Side-chain requirements of a minibinder against a Rathayibacter DDE Tnp4 domain-containing protein

A phenylalanine projects from a helix near the C-terminus of the target, a DDE Tnp4 domain-containing protein from Rathayibacter. It lies at one end of a hydrophobic strip bordered by acidic side chains, with two loop arginines toward the other end. A 72-residue minibinder covers this site with its third and fourth helices. All structures and binding outcomes described here are computational predictions rather than measurements.

Target sequence, possibly one domain of the protein: MVEAMLNVVVDDEQPDVDAALRGTTPSIDGTLLPCWSWADAPELYSGKRKTTGHNCQVLADLSGRLIHISDPIAGKHHDAHAFRETGLADTLNLSNTLADKGYQGTGIVTPIKKQPGQKHVLDHAKQHNRFVNTHRYVIERTLAHIKTWRIFHTDYRRPLHTFHDAFNAVRGLIFFIQKETDFA

Starting binder sequence: SRELIEEFLREFGKAKTVEEEIAVAERFLRSQGYSPKEIRIYARYIRRLLEKGSFSEDTLEIILEQFERPPQ

Predicted structure:
Amino acid sequence: MVEAMLNVVVDDEQPDVDAALRGTTPSIDGTLLPCWSWADAPELYSGKRKTTGHNCQVLADLSGRLIHISDPIAGKHHDAHAFRETGLADTLNLSNTLADKGYQGTGIVTPIKKQPGQKHVLDHAKQHNRFVNTHRYVIERTLAHIKTWRIFHTDYRRPLHTFHDAFNAVRGLIFFIQKETDFA
Amino acid sequence: SRELIEEFLREFGKAKTVEEEIAVAERFLRSQGYSPKEIRIYARYIRRLLEKGSFSEDTLEIILEQFERPPQ
């Protein structure tokens, strides 16, 4: 009984990512699930977000519909590194995926930056950046909705070894609700 | 509050059937002000966890915490 309860695999209602990606142009971004600062877990500190926690990589389609939430990655890693650790690079069509500049170098489509001292980007870069920025903004709405769940914005206070099961349960709930709402 | 969640966890532990466990969960959700439609959906997910044996007391507590609303 006790061993079975401690080792119970939490059901994940998240669809297969390959199937969910079919026919879409996804956007990707990261979010941090905060936790208490533990002396024996320095890898959880995120310099970008100036707090401790786990990074999750989130995929949404052009309408802002949630496609995928990755497994948690230690918070010290910036988004490009966390993305590589998820293994999503083997699944995504990188030339058909949009992200902010933090994903430069991954093969994902990102905005083209101005060179230092440049007043204007080239015309094709302007059109490219308009497309990326116009379509990428919807993931901010997706993230805002996900962050209404307490695990995504309230410090996780329980022992860290319990985090993955809790995360899986909440991720499953998020996708279960989305599925039920589709058929309402 | 923590006291409310602890009370519901104790009631949950005394339940002898899945139906009793769901009734406890629904009462908690109602106490947080969720609509009947929301409660139906959330309780169905909890039932799936219970039927698959894919929860621990820590996981249930965390799920209940996701539903806890701040006092108004």

Each variant is made from and compared with the best design so far, called the reference, which is initially the starting binder. All substitutions are in the binder.

(1) Q66M replaces a glutamine in the fourth helix that rests against target Trp149, Arg150 and Val170 and hydrogen-bonds to the backbone of Arg150 and Ile151. The substitution is predicted to impair binding severely and is discarded. Methionine finds contacts with target Ile151, Tyr156 and Val170, but the hydrogen bonds disappear, as does one from the backbone of binder Glu68 to target Arg150. The likely reason is that the target backbone needs a polar partner here, which a thioether cannot adequately supply.

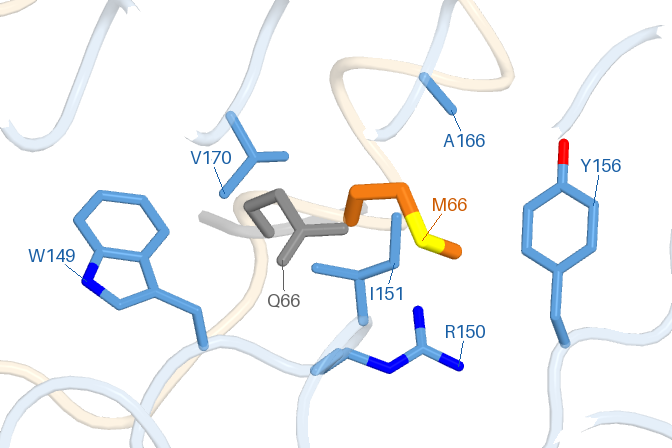
Q66M beside target Trp149, Arg150, Ile151, Tyr156 and Val170, with the old side chain in gray, the new one in orange and target residues in blue. The close-ups each come from a single predicted structure, whose polar contacts are dashed; the description keeps to bonds found in a majority of the models.

(2) S54K lengthens a loop serine that only grazes target Val9. The change is predicted to be neutral, and the reference stands. Lysine brushes target Met5 and Val8, while binder Glu68 gains a salt bridge to target Arg150. Position 54 appears too peripheral for the added charge to matter.

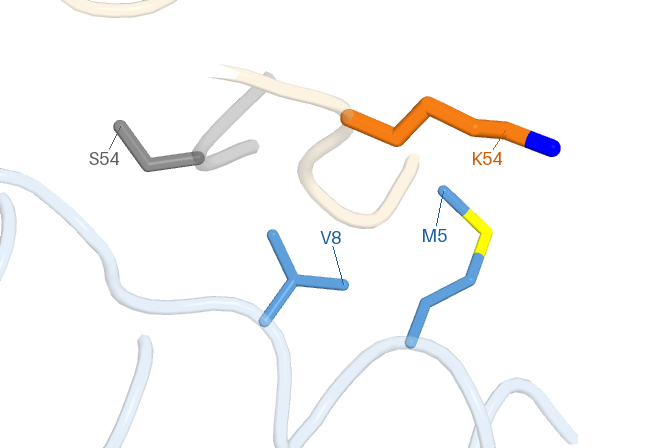
S54K near target Met5 and Val8, with the old binder superimposed on the new pose.

(3) T59V and E68L are made together. Binder Thr59, in the fourth helix, lightly touches target Asp165, Ala166 and Ala169, while Glu68, in the binder's tail, makes a backbone hydrogen bond to target Arg150. The pair is predicted to improve binding, and this variant becomes the reference. Val59 settles against Asp165, and Leu68 preserves the hydrogen bond, which requires no particular side chain. Valine has nearly the shape of threonine without the hydroxyl and may pack better here, although the gain cannot be assigned to either substitution alone.

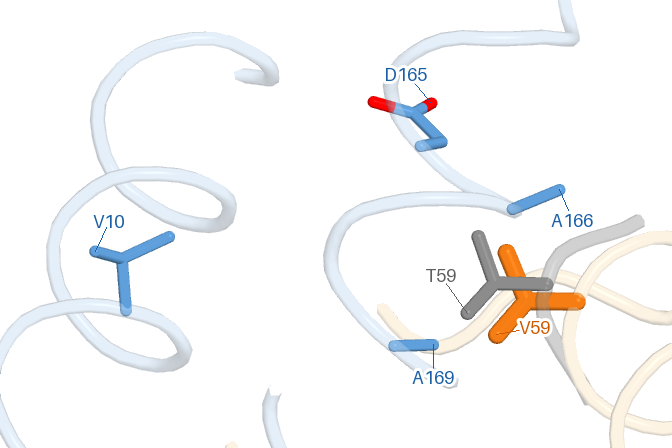
T59V with target Val10, Asp165, Ala166 and Ala169.

(4) R48Y and E65Q alter two charged positions. Binder Arg48, in the third helix, pairs with target Glu13 and lies against Phe176, close to the like charge of Lys179. Binder Glu65, in the fourth, pairs with target Arg158 and makes a backbone hydrogen bond to Arg150. Together the substitutions are expected to hurt binding, and neither is kept. Tyr48 only skims target Val9, Asp12 and Glu13, while Gln65 retains just the backbone bond. Losing both salt bridges plausibly outweighs a new one between binder Asp58 and target Arg158, though the separate costs are unknown.

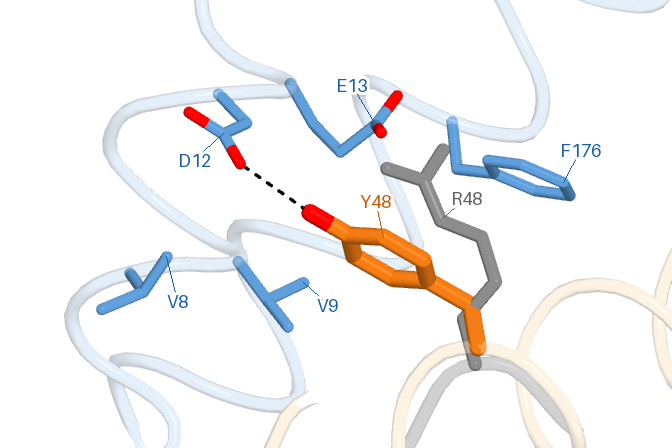
R48Y among target Val9, Asp12, Glu13 and Phe176.

(5) F67M exchanges the aromatic ring that ends the fourth helix and leans on target Leu173. This variant is predicted to diminish binding, so phenylalanine stays. Methionine scarcely reaches Leu173, suggesting that a slim, flexible chain covers this part of the strip less well than a broad ring, even though both are hydrophobic.

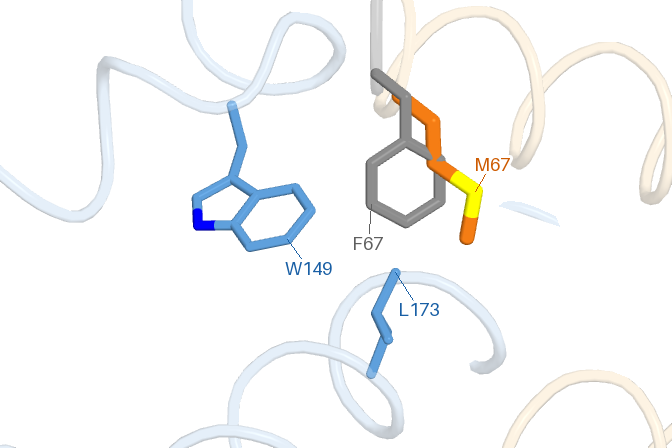
F67M next to target Trp149 and Leu173.

(6) R44A is combined with F55D. Binder Arg44, in the third helix, lies against target Phe176 and forms a salt bridge with Glu180, whereas Phe55, in a binder loop, has no stable contact with the target. The combination is predicted to be deleterious and is set aside. Ala44 still touches Phe176 but cannot pair with Glu180, Asp55 finds no target partner, and binder Ile62 loses contact with target Tyr156. The missing salt bridge may be responsible, but a charge in place of Phe55 could also disturb the binder's own packing.

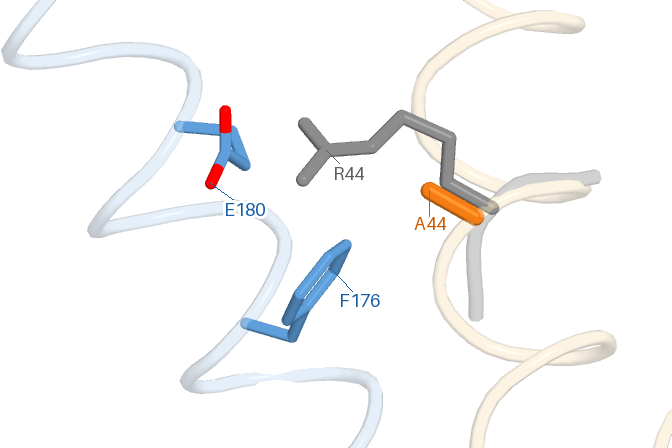
R44A opposite target Phe176 and Glu180.

(7) L49P changes a leucine in the third helix that makes no persistent contact with the target. It is predicted to be highly damaging and is not carried forward. Proline gains contact with target Val10, while binder Ile63 separates from target Val170. Because proline lacks the backbone amide hydrogen needed within a helix, it probably distorts the segment that presents binder Tyr45 and Arg48.

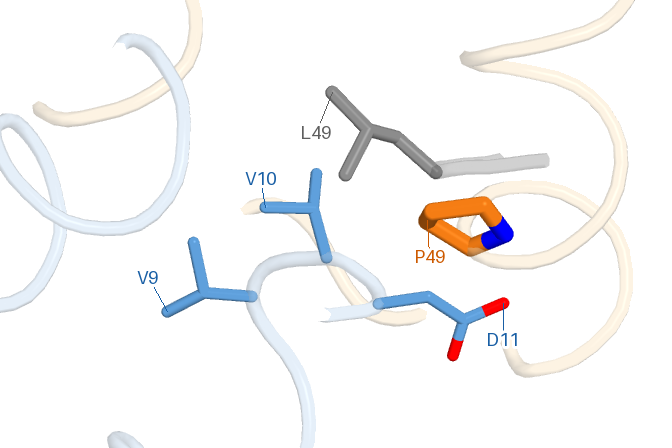
L49P near target Val9, Val10 and Asp11.

(8) I62V trims one carbon from a fourth-helix residue that sits against target Tyr156, Arg158 and Ala166. The substitution is predicted to boost binding and joins T59V and E68L in the reference. Val62 gives up Tyr156 but keeps the other contacts, and binder Asp58 now meets target Thr162. The smaller side chain may let the helix seat more comfortably, although the contacts alone do not establish this.

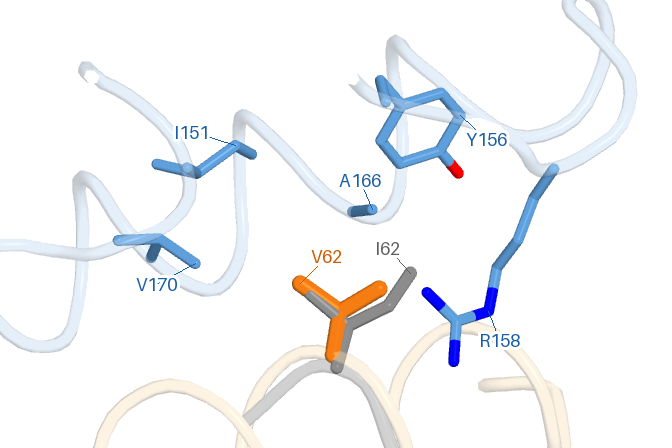
I62V with target Ile151, Tyr156, Arg158, Ala166 and Val170.

(9) Y42M and L49F both fall in the third helix, where Tyr42 contacts target Ile177 and Leu49 now grazes target Val10. The variant is predicted to impair binding, leaving the reference unchanged. Met42 maintains the contact with Ile177 and Phe49 rests on Val10. Elsewhere, binder Val59 gains target Ala166, but binder Ile63 loses target Val170. The fourth helix may therefore sit less favorably, and either substitution could be the cause.

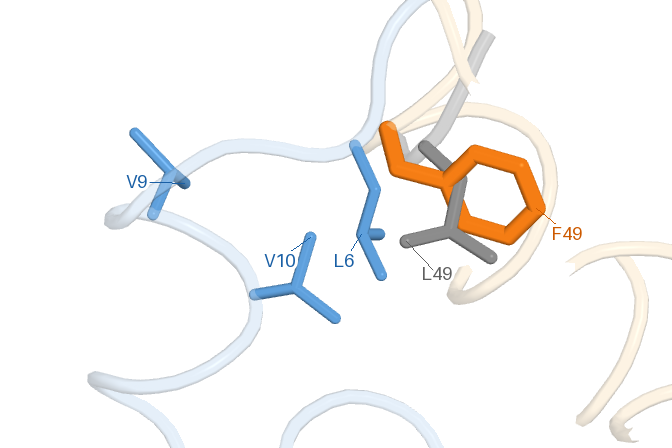
L49F alongside target Leu6, Val9 and Val10.

(10) V59Y puts a large aromatic residue where valine meets target Asp165. The change is expected to hurt binding, and valine is retained. Tyrosine hydrogen-bonds to Asp165 and also contacts target Ala166, with further packing gained elsewhere. However, binder Asp58 leaves target Thr162, and binder Lys52 loses a salt bridge to target Asp12. The ring may be too bulky for the helix to keep its seating, so added contacts need not mean a better fit.

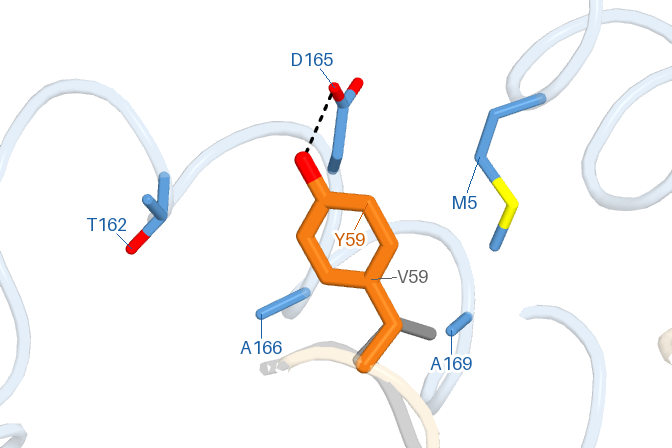
V59Y facing target Thr162, Asp165, Ala166 and Ala169.

(11) Y45H replaces a third-helix tyrosine that nestles among target Glu13, Gly172, Leu173 and Phe176 and hydrogen-bonds to the backbone of Ala169 and Leu173. Histidine is predicted to diminish binding sharply and is rejected. It keeps the same packing partners and the bond to Leu173, but the bond to Ala169 is lost, along with the contact between binder Ile63 and target Val170. The shorter, more polar ring probably cannot both fill the space over Gly172 and reach Ala169.

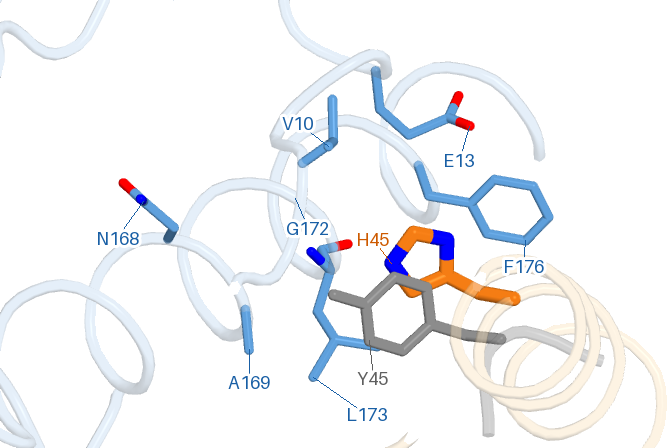
Y45H amid target Glu13, Ala169, Gly172, Leu173 and Phe176.

(12) K52S and S54G shorten two nearby residues. Binder Lys52, in the third helix, touches target Val9 and pairs with Asp12, while binder Ser54 has no lasting target contact in this reference. The pair is predicted to be tolerated, without a gain that would carry it forward. Ser52 just brushes target Asn7, Gly54 makes no contact, and binder Tyr45 loses its packing against target Glu13. The Lys52 salt bridge seems dispensable, perhaps because water competes for charges at the rim of the interface.

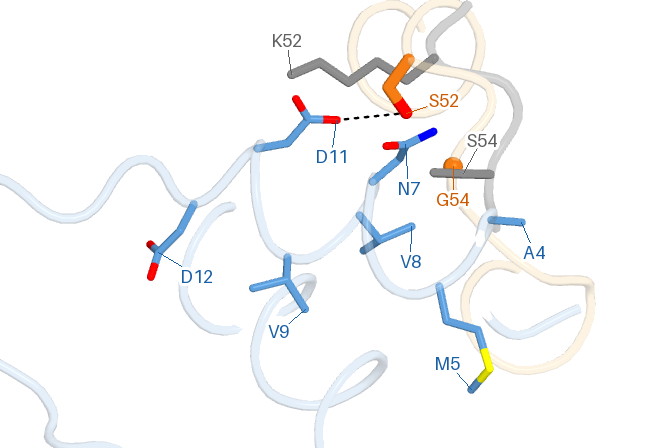
K52S and S54G near target Asn7, Val9, Asp11 and Asp12.

(13) L49K introduces a positive charge where leucine lightly touches target Val10. Predicted binding is essentially unchanged, and the reference keeps leucine. Lys49 hydrogen-bonds to the backbone of target Asp11 and binder Arg48 gains packing against target Glu13, but binder Lys52 no longer pairs with target Asp12. These changes may cancel. Tolerance of lysine, which suits helices, supports the inference that proline's effect here arises from the backbone.

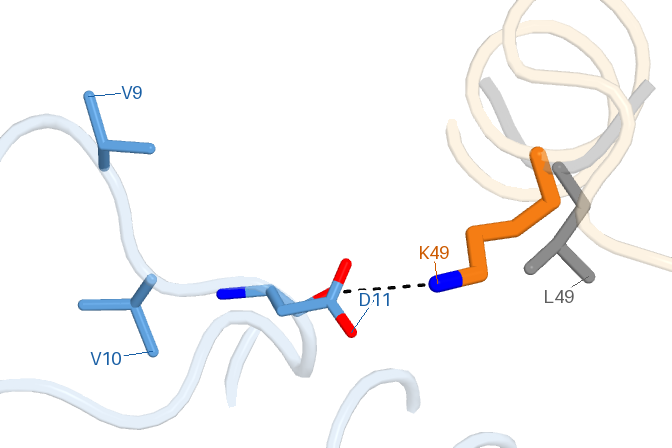
L49K beside target Val9, Val10 and Asp11.

(14) S54K recurs, now in a reference whose Ser54 has no stable target partner. It is again predicted to be neutral and is not adopted. Lysine skims target Val8 and Val9, while binder Lys52 trades its salt bridge with target Asp12 for contact with Asp11. These peripheral contacts appear to rearrange at little cost.

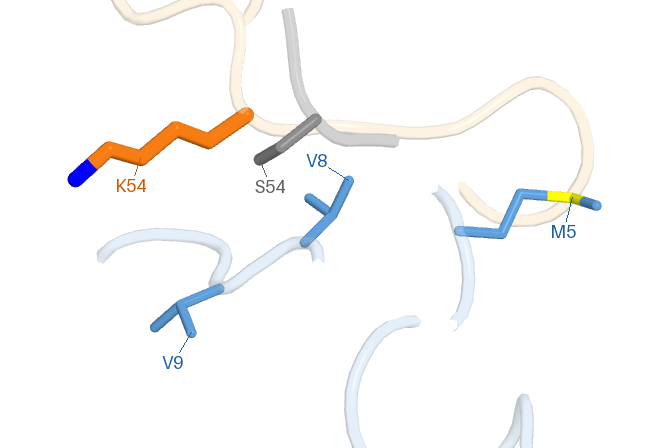
S54K with target Met5, Val8 and Val9.

(15) S54A removes the hydroxyl from the same unengaged loop serine. The substitution is expected neither to help nor to hurt, so serine remains. Alanine makes only glancing contact with target Met5 and Leu6. As with lysine and glycine, the likely explanation is that this position contributes little to the interface.

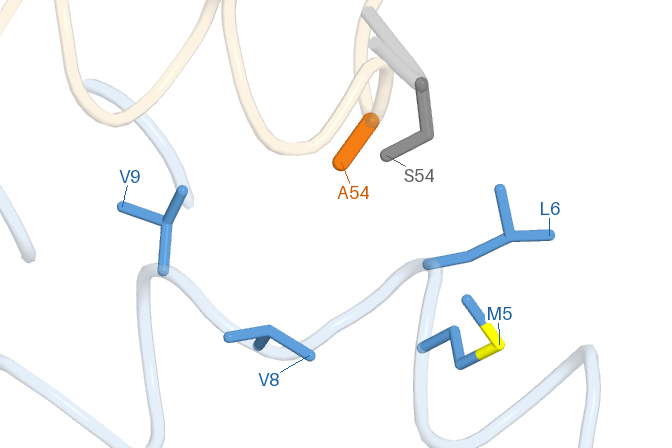
S54A near target Met5, Leu6, Val8 and Val9.

The best design overall is variant 8, which carries T59V, I62V and E68L. It is predicted to bind better than the starting design, and its interface is modelled with confidence.

Final binder sequence: SRELIEEFLREFGKAKTVEEEIAVAERFLRSQGYSPKEIRIYARYIRRLLEKGSFSEDVLEVILEQFLRPPQ

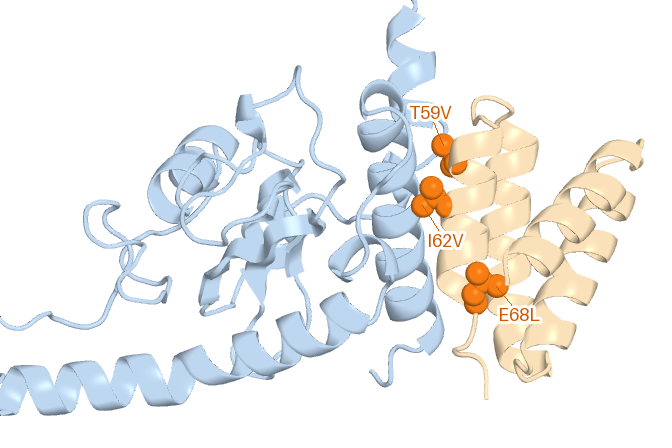
The whole final complex, with the target in pale blue, the binder in pale orange and the side chains changed by T59V, I62V and E68L as orange spheres.

The predictions favor a binder that covers the hydrophobic strip while hydrogen-bonding to the target backbone. Binder Tyr45 and Gln66 are the clearest anchors: the first offers a long aromatic side chain with a hydroxyl, the second an amide for the backbone of target Arg150 and Ile151. Around them, binder Phe67 is preferred to methionine over target Leu173, while binder Ile41, Tyr42 and Ile63 supply packing that no variant tests in isolation. The contact between binder Ile63 and target Val170 is lost in several poorer variants and seems worth preserving. Compact valines are favored at binder positions 59 and 62, although the benefit at 59 is not separated from that of Leu68.

At the borders, the predictions favor keeping binder Arg44, Arg48 and Glu65 opposite target Glu180, Glu13 and Arg158, respectively, on the evidence of paired substitutions. Binder positions 52 and 54 appear permissive, and position 49 accepts lysine. The changes to avoid are those that remove the anchors' hydrogen bonds, strip away the complementary charges, add aromatic bulk at position 59 or place proline within the third helix.